# Nanobody recognition of a KTSC domain-containing protein

The target is a KTSC domain-containing protein from the Bacteroidota/Chlorobiota group.

Target sequence: MDLKWQEIGFDSDNIERIAHDGQKLYVEFKKTGKGYYYEDVSYEIFVRIMNKEVYSKSEGKPSFGATFNMLVIKSGFIGEQYR

Starting nanobody, numbered sequentially along the chain: QVQLQESGGGLVQAGGSLRLSCAASGRISSILAIGWYRQAPGKEREFVATIAWSGRTNYADSVKGRFTISRDNAKNTVYLQMNSLKPEDTAVYYCAAADLRKIIVFTPNPDDYNYWGQGTQVTVSS

Predicted structure:
């Protein structure tokens, strides 16, 4: 399946790119180069991440990484490593 | 820090049921999730189930439909209801907790869990 990747690494300290295929959220990290998918994460959550709803103190601005952490990790979605 | 105490293990015939309990105490305000792992002799520790603070549950494929994880927030206790038990479910079952401050990606990997109980033996006889 061809994913419609959003290449956000230019504006994120932590995330290189992110995609949603209608069922799963895919995230690839800059530092490690690792990729994970998260089952049952809604497209709405993906849109909220793309809107950078959560402020990051470490980045000093609204952040893709902070929003991902709040809406996906802290909500307890379990990731599966694919790369 | 955080202490986890398992209970409810024992001997049961195949097809039977057991309910495991994991009581959490100490500095639990930073715990993202509590889950269960199991380890059979000569095998690696295997993910069974987790329940996150949000209430979201995740299960290993091998236990889906047979095991149910739940939480009683008033008692800071997590339960694993194990139904339709099989001899291959025989193992030491460990309760584990993931610390929000230390977790980055939250996966089934046991290395993502920071606190562990001492384990409770479950033996399923044929």

All structures and outcomes here are computed predictions, with nothing measured experimentally.

## 1. Mutant S30T

This change adds a methyl group to S30 in the nanobody's CDR1. The starting design has no reliably modelled binding mode, so its contacts are unknown. Predicted affinity is lower, and the start remains the parent sequence. The mutant's placement is also uncertain, leaving no contacts to explain the result.

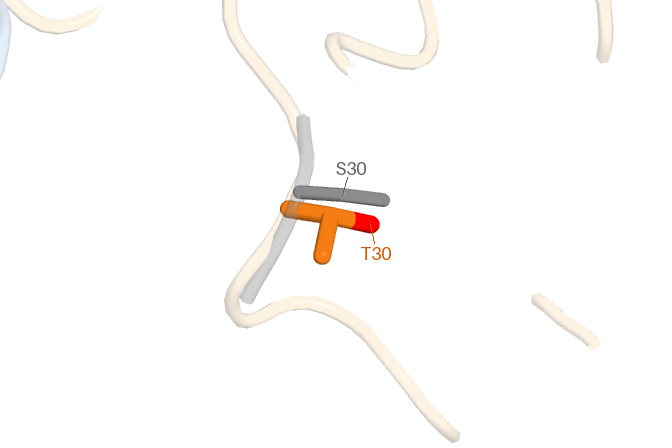
S30T, with the old binder overlaid on the new pose (old side chain gray, new orange); target residues, blue in close-ups, are too distant to appear. Here and below, any dashes link polar atoms that lie close in one sampled model; some don't hold up in repeat predictions, and the text doesn't count them.

## 2. Mutant A52S

In CDR2, A52, which has no assignable contacts, gains a hydroxyl group. The mutant has lower predicted affinity and is dropped. Without a dependable model of the complex, the cause is unclear.

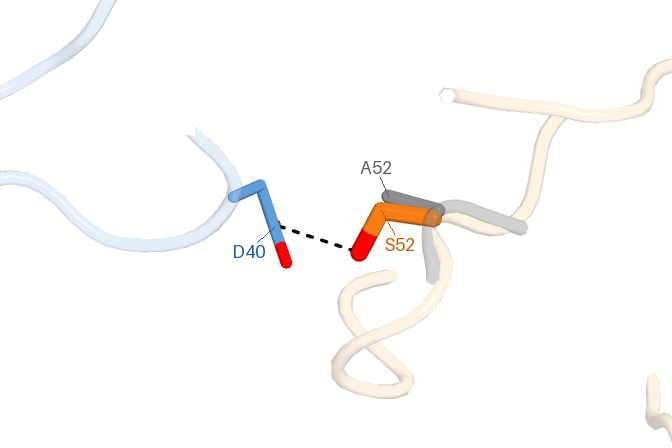
A52S and target D40, with the old binder overlaid on the new pose.

## 3. Mutant I104E/F106L

Two hydrophobic CDR3 residues with unknown contacts change: I104 becomes an acidic glutamate and F106 a smaller leucine. Predicted affinity is far higher, and this becomes the parent sequence.

A defined interface now appears. Binder E104 lies against target F29, T32 and Y36, hydrogen bonding to the last two. Binder L106 rests on target G76 and I78, while its backbone hydrogen bonds to that of target G79. A carboxylate can accept bonds from threonine and tyrosine hydroxyls, as isoleucine cannot, and leucine may fit the neighbouring loop better than a rigid ring. Neither change can be credited alone.

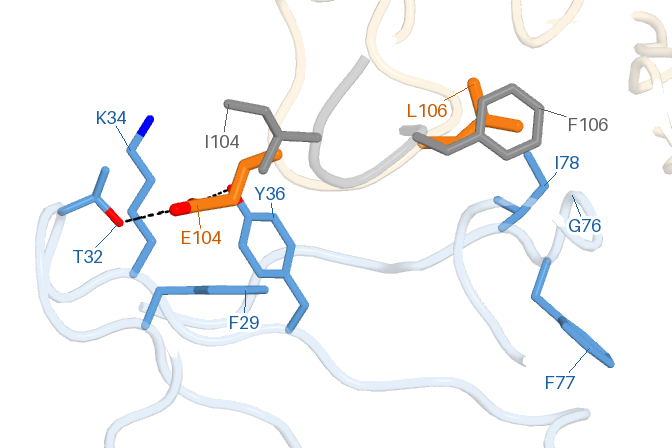
I104E and F106L with target F29, T32, K34, Y36, G76, F77 and I78.

## 4. Mutant I34T

Threonine replaces CDR1 I34, which makes no persistent contact with the target. Predicted affinity is lower, so isoleucine stays. T34 also lacks a steady partner, but binder R56 stops resting against target S75. Isoleucine may support the binding loops from within the nanobody.

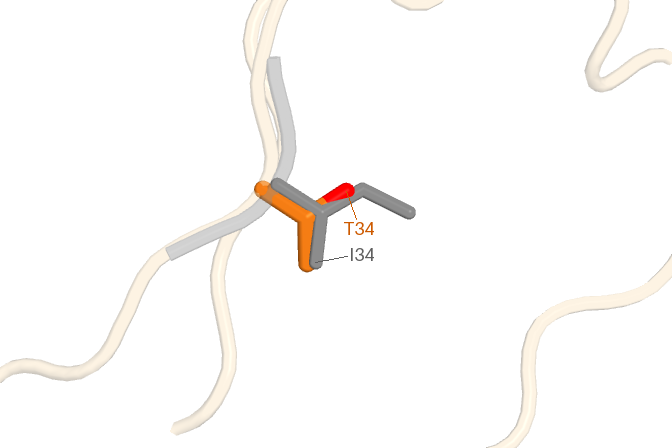
I34T, with no target residue near enough to draw.

## 5. Mutant L32W/R56A

CDR1 L32, which touches target I73 and K74, grows to tryptophan. CDR2 R56, which lies along target S75, G76 and F77 and hydrogen bonds to the S75 backbone, shrinks to alanine. Predicted affinity is far lower, and neither change is kept. The binding mode becomes uncertain, perhaps through crowding at 32, loss of arginine's hydrogen bond, or both.

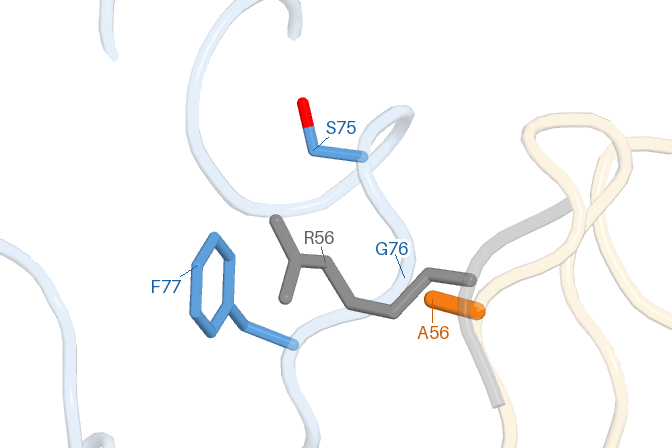
R56A beside target S75, G76 and F77.

## 6. Mutant E104T/V105G

Both changes shorten CDR3 side chains. E104 hydrogen bonds to target T32 and Y36, while V105 sits among target F29, Y36, Y38 and I73. With much lower predicted affinity, the pair is discarded. No reliable complex emerges; threonine may be too short to reach the hydroxyls, and glycine offers no side chain to cover the hydrophobic patch.

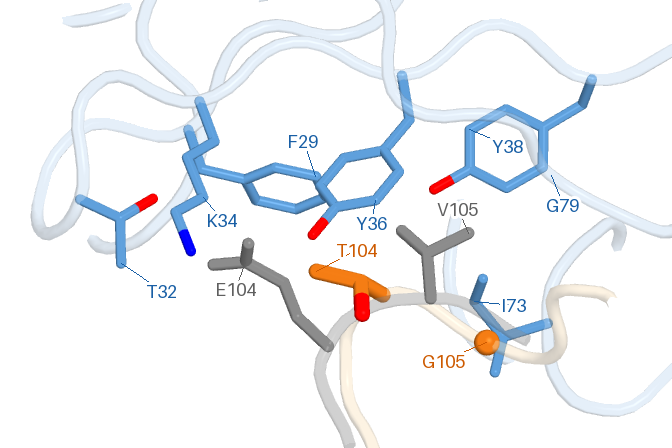
E104T and V105G with target F29, T32, K34, Y36, Y38, I73 and G79.

## 7. Mutant L106D

Aspartate replaces the CDR3 leucine that lies over target G76 and I78. Predicted affinity is far lower, and leucine is retained. The nanobody can no longer be placed with confidence, probably because burying a charge against this nonpolar surface is costly.

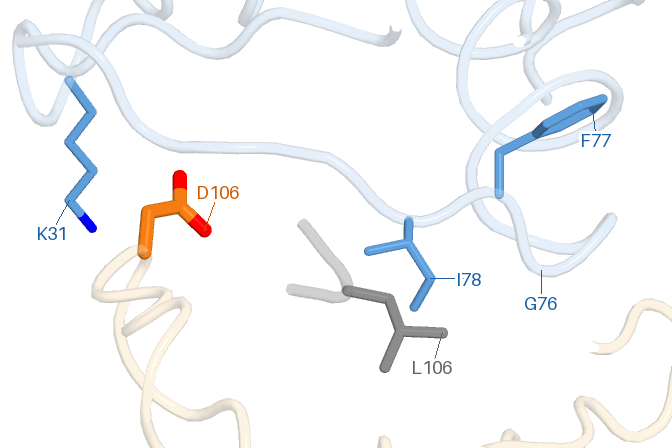
L106D overlaid on the parent's pose, near target K31, G76, F77 and I78.

## 8. Mutant T50M/N58L

Two polar CDR2 residues become hydrophobic. T50 only grazes target I78, whereas N58 leans on it and hydrogen bonds to the backbone of target G76. The parent sequence stands, as predicted affinity is much lower. The mutant has no settled orientation. Leucine cannot reproduce asparagine's hydrogen bond and methionine may crowd the site, but their effects cannot be separated.

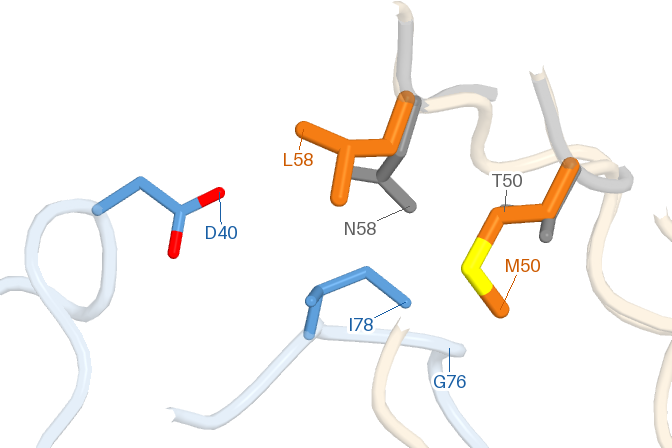
T50M and N58L overlaid on the parent's pose, with target D40, G76 and I78.

## 9. Mutant R56Y/L106Y

Tyrosines replace binder R56 and L106, which together hold the target loop from S75 to G79. Predicted affinity is far lower, and both changes are dropped. The new contacts are uncertain, though rigid rings may follow this loop less well than arginine and leucine do.

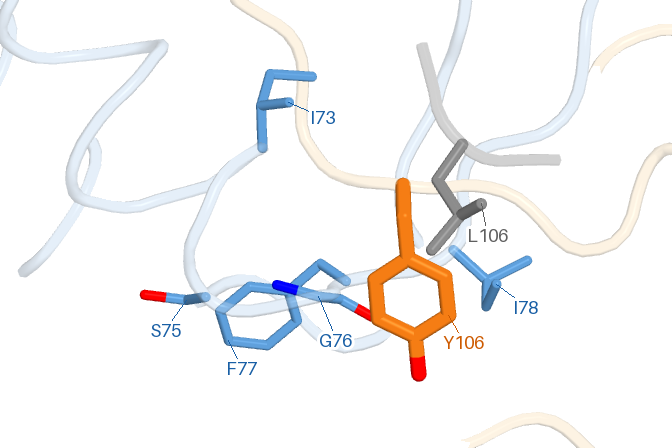
L106Y overlaid on the parent's pose, with target I73 and S75 through I78.

## 10. Mutant L32W/R56F

Tryptophan again replaces binder L32 beside target I73 and K74, now with phenylalanine replacing R56, a hydrogen-bond partner of target S75. This gives much lower predicted affinity and is not kept. The complex is again poorly defined. Phenylalanine supplies bulk without a hydrogen-bond donor, but L32W, shared with mutant 5, could equally be responsible.

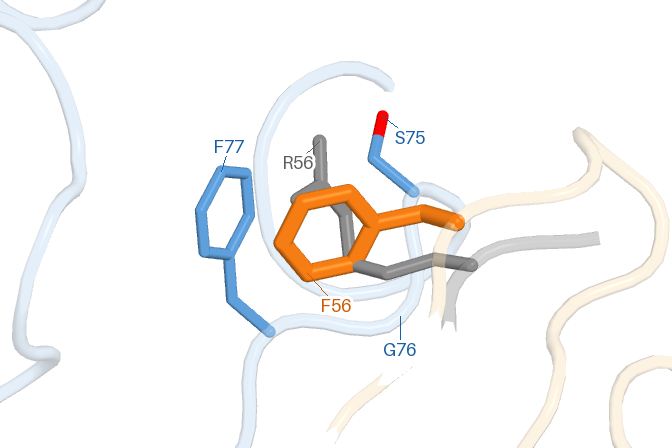
R56F beside target S75, G76 and F77.

## 11. Mutant W53S/L100I

CDR2 W53, which has no lasting target contact, becomes serine, and CDR3 L100, which touches target K74, becomes isoleucine. Predicted affinity is higher, and both changes enter the parent sequence.

S53 has no steady partner either, but I100 reaches target I73 as well as K74. Branching closer to the backbone may improve the fit, although removing the large tryptophan could also contribute.

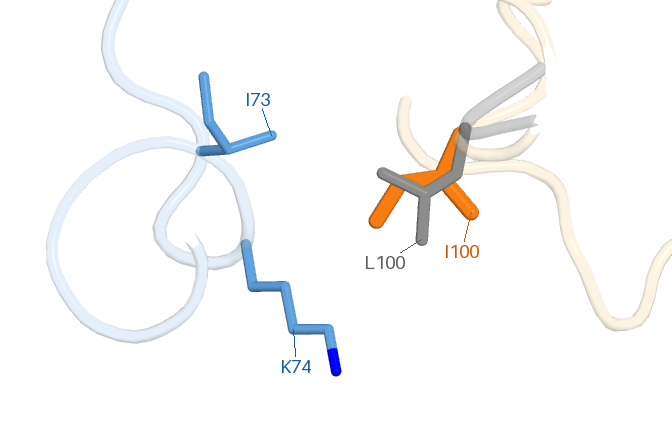
L100I beside target I73 and K74.

## 12. Mutant R56L/V105M

Leucine replaces binder R56 at target S75, G76 and F77, and methionine replaces V105 at target F29, Y36, Y38 and I73. Predicted affinity is far lower, leaving the parent sequence unchanged. No trustworthy binding mode remains. Leucine lacks arginine's hydrogen-bond donors, and methionine may be too long for valine's space.

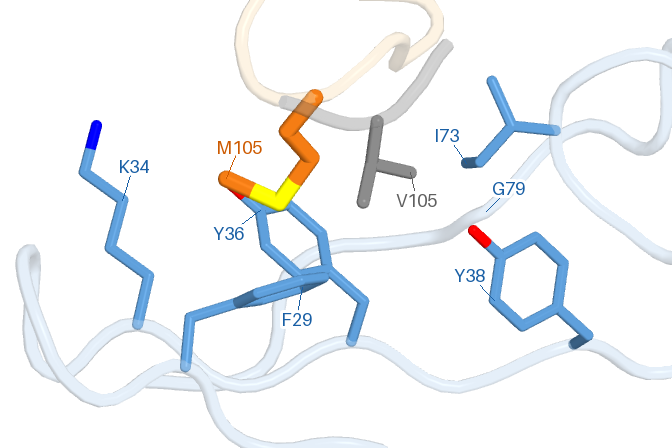
V105M overlaid on the parent's pose, with target F29, K34, Y36, Y38, I73 and G79.

## 13. Mutant V105G

This single change removes the binder side chain nestled among target F29, Y36, Y38 and I73. Predicted affinity is lower, so valine stays.

G105 merely brushes target I73. Binder I103 gains contacts with target N14 and F29, and binder E104 gains a backbone hydrogen bond to target Y38. However, binder L32 leaves target I73 and K74, and R56 loses its bond to target S75. The interface seems to rearrange around the gap, compensating only partly.

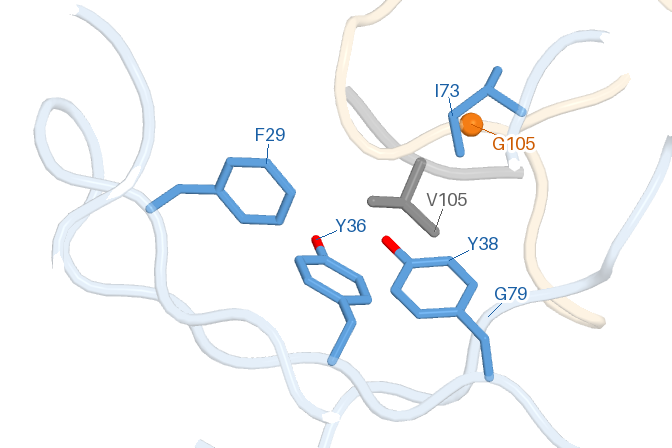
V105G with target F29, Y36, Y38, I73 and G79.

## 14. Mutant S54R/L106V

CDR2 S54, which touches target S75 and hydrogen bonds to its backbone, becomes arginine. Binder L106, on target I78 and backbone-bonded to G79, becomes valine. The pair has far lower predicted affinity and is set aside. Its placement is unreliable: arginine may not fit where serine does, and valine may fall short of target I78.

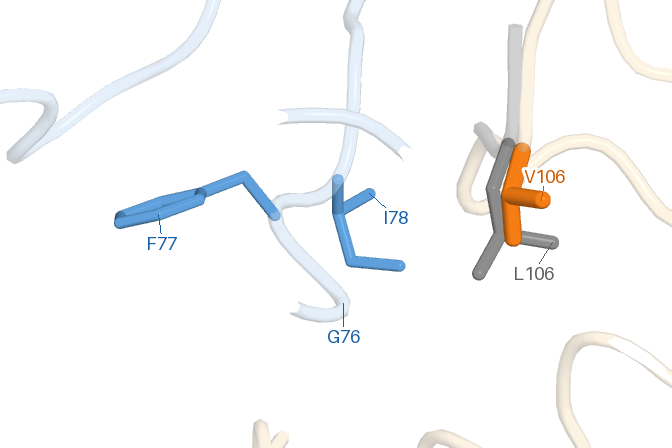
L106V beside target G76, F77 and I78.

## 15. Mutant L32I

Binder L32, in contact with target I73 and K74, changes to its isomer. Predicted affinity is lower, and leucine remains. I32 keeps only the K74 contact, while binder V105 trades target Y38 for F68. Since hydrophobicity is similar, side-chain shape is the likely cause.

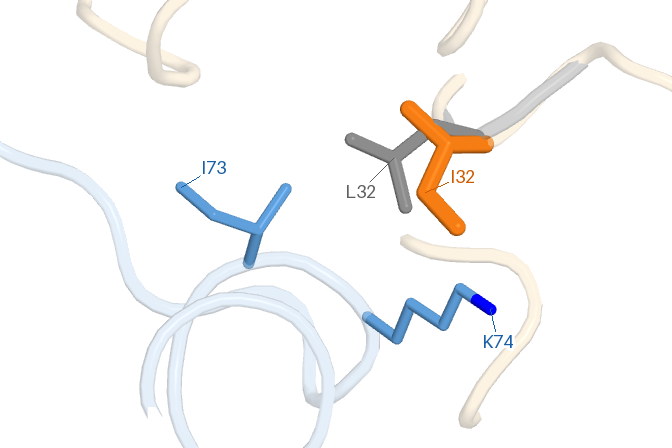
L32I beside target I73 and K74.

## 16. Mutant P108I

Isoleucine replaces CDR3 P108, which rests against target I78 and E80. The mutant has higher predicted affinity and becomes the parent sequence. I108 only skims target I78, so direct contacts do not explain the gain. Releasing proline's backbone constraint may let the loop settle more comfortably.

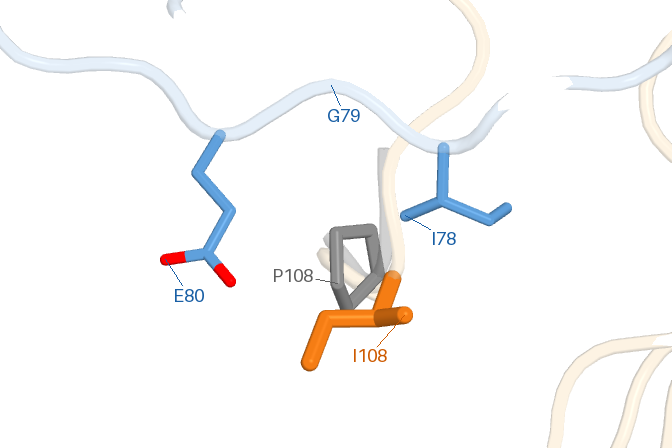
P108I with target I78, G79 and E80.

## 17. Mutant R56L/I100D

Binder R56, bonded to target S75 and touching G76 and F77, becomes leucine. Binder I100, against target I73 and K74, becomes aspartate. Predicted affinity is much lower, and neither change is carried forward.

L56 still touches G76 and F77 but lacks the hydrogen bond. D100 hardly reaches K74, and binder T107 loses contact with target G79. Any attraction between aspartate and lysine apparently fails to offset these losses.

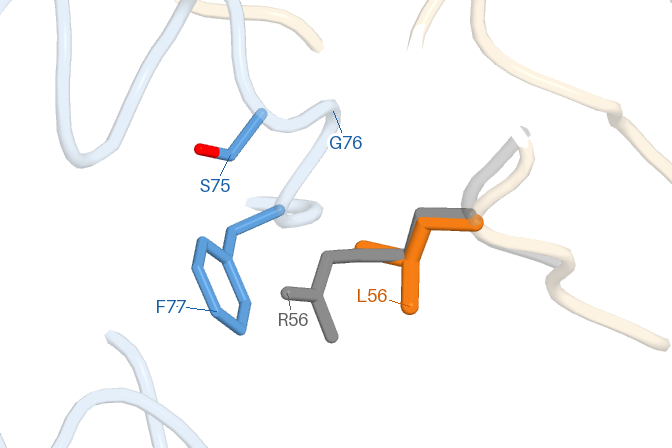
R56L beside target S75, G76 and F77.

## 18. Mutant E104Y

Tyrosine replaces binder E104, which touches target F29 and T32 and hydrogen bonds to T32 and Y36. Glutamate is kept, because predicted affinity is far lower. Y104 touches only T32, both hydrogen bonds vanish, and binder T107 leaves target G79. This single change suggests that glutamate's polar contacts matter more here than added aromatic surface.

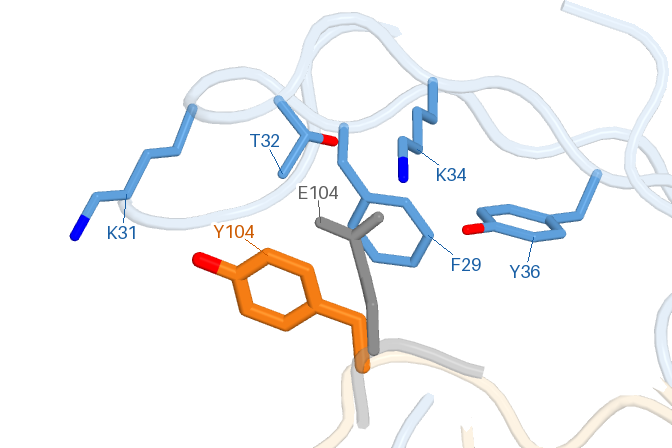
E104Y with target F29, K31, T32, K34 and Y36.

## 19. Mutant L32I

Isoleucine again replaces binder L32 at target I73 and K74, now in a parent sequence containing I108. Predicted affinity is lower, and the change is dropped. I32 makes only glancing contact with I73, and binder T107 loses target G79. Leucine's shape appears preferable in both backgrounds.

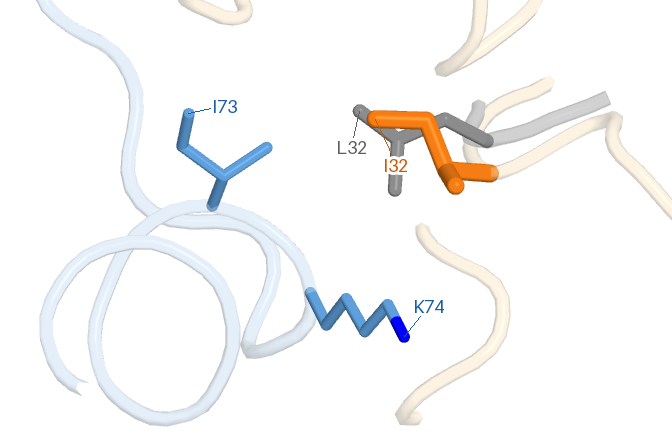
L32I with target I73 and K74.

## What the target wants from a binder

The best design carries W53S, L100I, I104E, F106L and P108I. Its interface is confidently modelled, and its predicted affinity is far higher than that of the start.

Final sequence: QVQLQESGGGLVQAGGSLRLSCAASGRISSILAIGWYRQAPGKEREFVATIASSGRTNYADSVKGRFTISRDNAKNTVYLQMNSLKPEDTAVYYCAAADIRKIEVLTINPDDYNYWGQGTQVTVSS

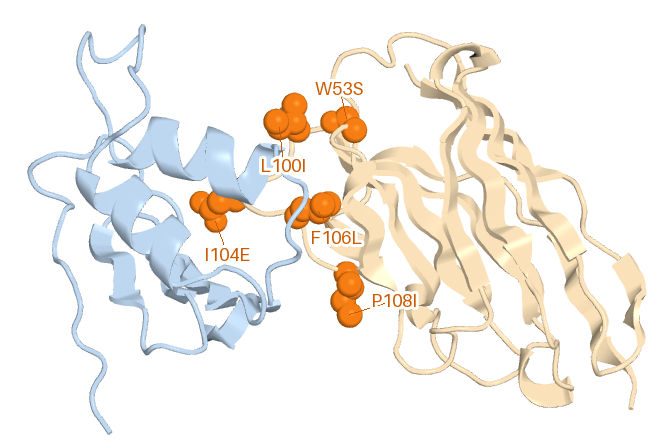
The final complex, with the target pale blue, the binder pale orange and side chains that differ from the start as orange spheres.

The predictions favor an interface centred on CDR3. Glutamate at 104 hydrogen bonds to target T32 and Y36, and compact valine at 105 covers target F29, Y36, Y38 and I73. Leucine at 106 lies on target G76 and I78 and pairs its backbone with G79, while binder T107 touches target Y36 and G79.

Around this core, they favor leucine at 32 and isoleucine at 100 against target I73 and K74. In CDR2, they favor keeping the hydrogen-bond donors S54 and R56 at the target S75 backbone, and N58 beside target I78, although these three change only alongside other positions. Isoleucine is favored at 34 and 108, probably for indirect reasons.

The predictions argue against aspartate at 106, tyrosine at 104, glycine at 105 and isoleucine at 32. Less conclusively, the paired changes also disfavor bulkier residues at 32, 54, 105 and 106, a negative charge at 100, and nonpolar replacements for the polar CDR2 contacts.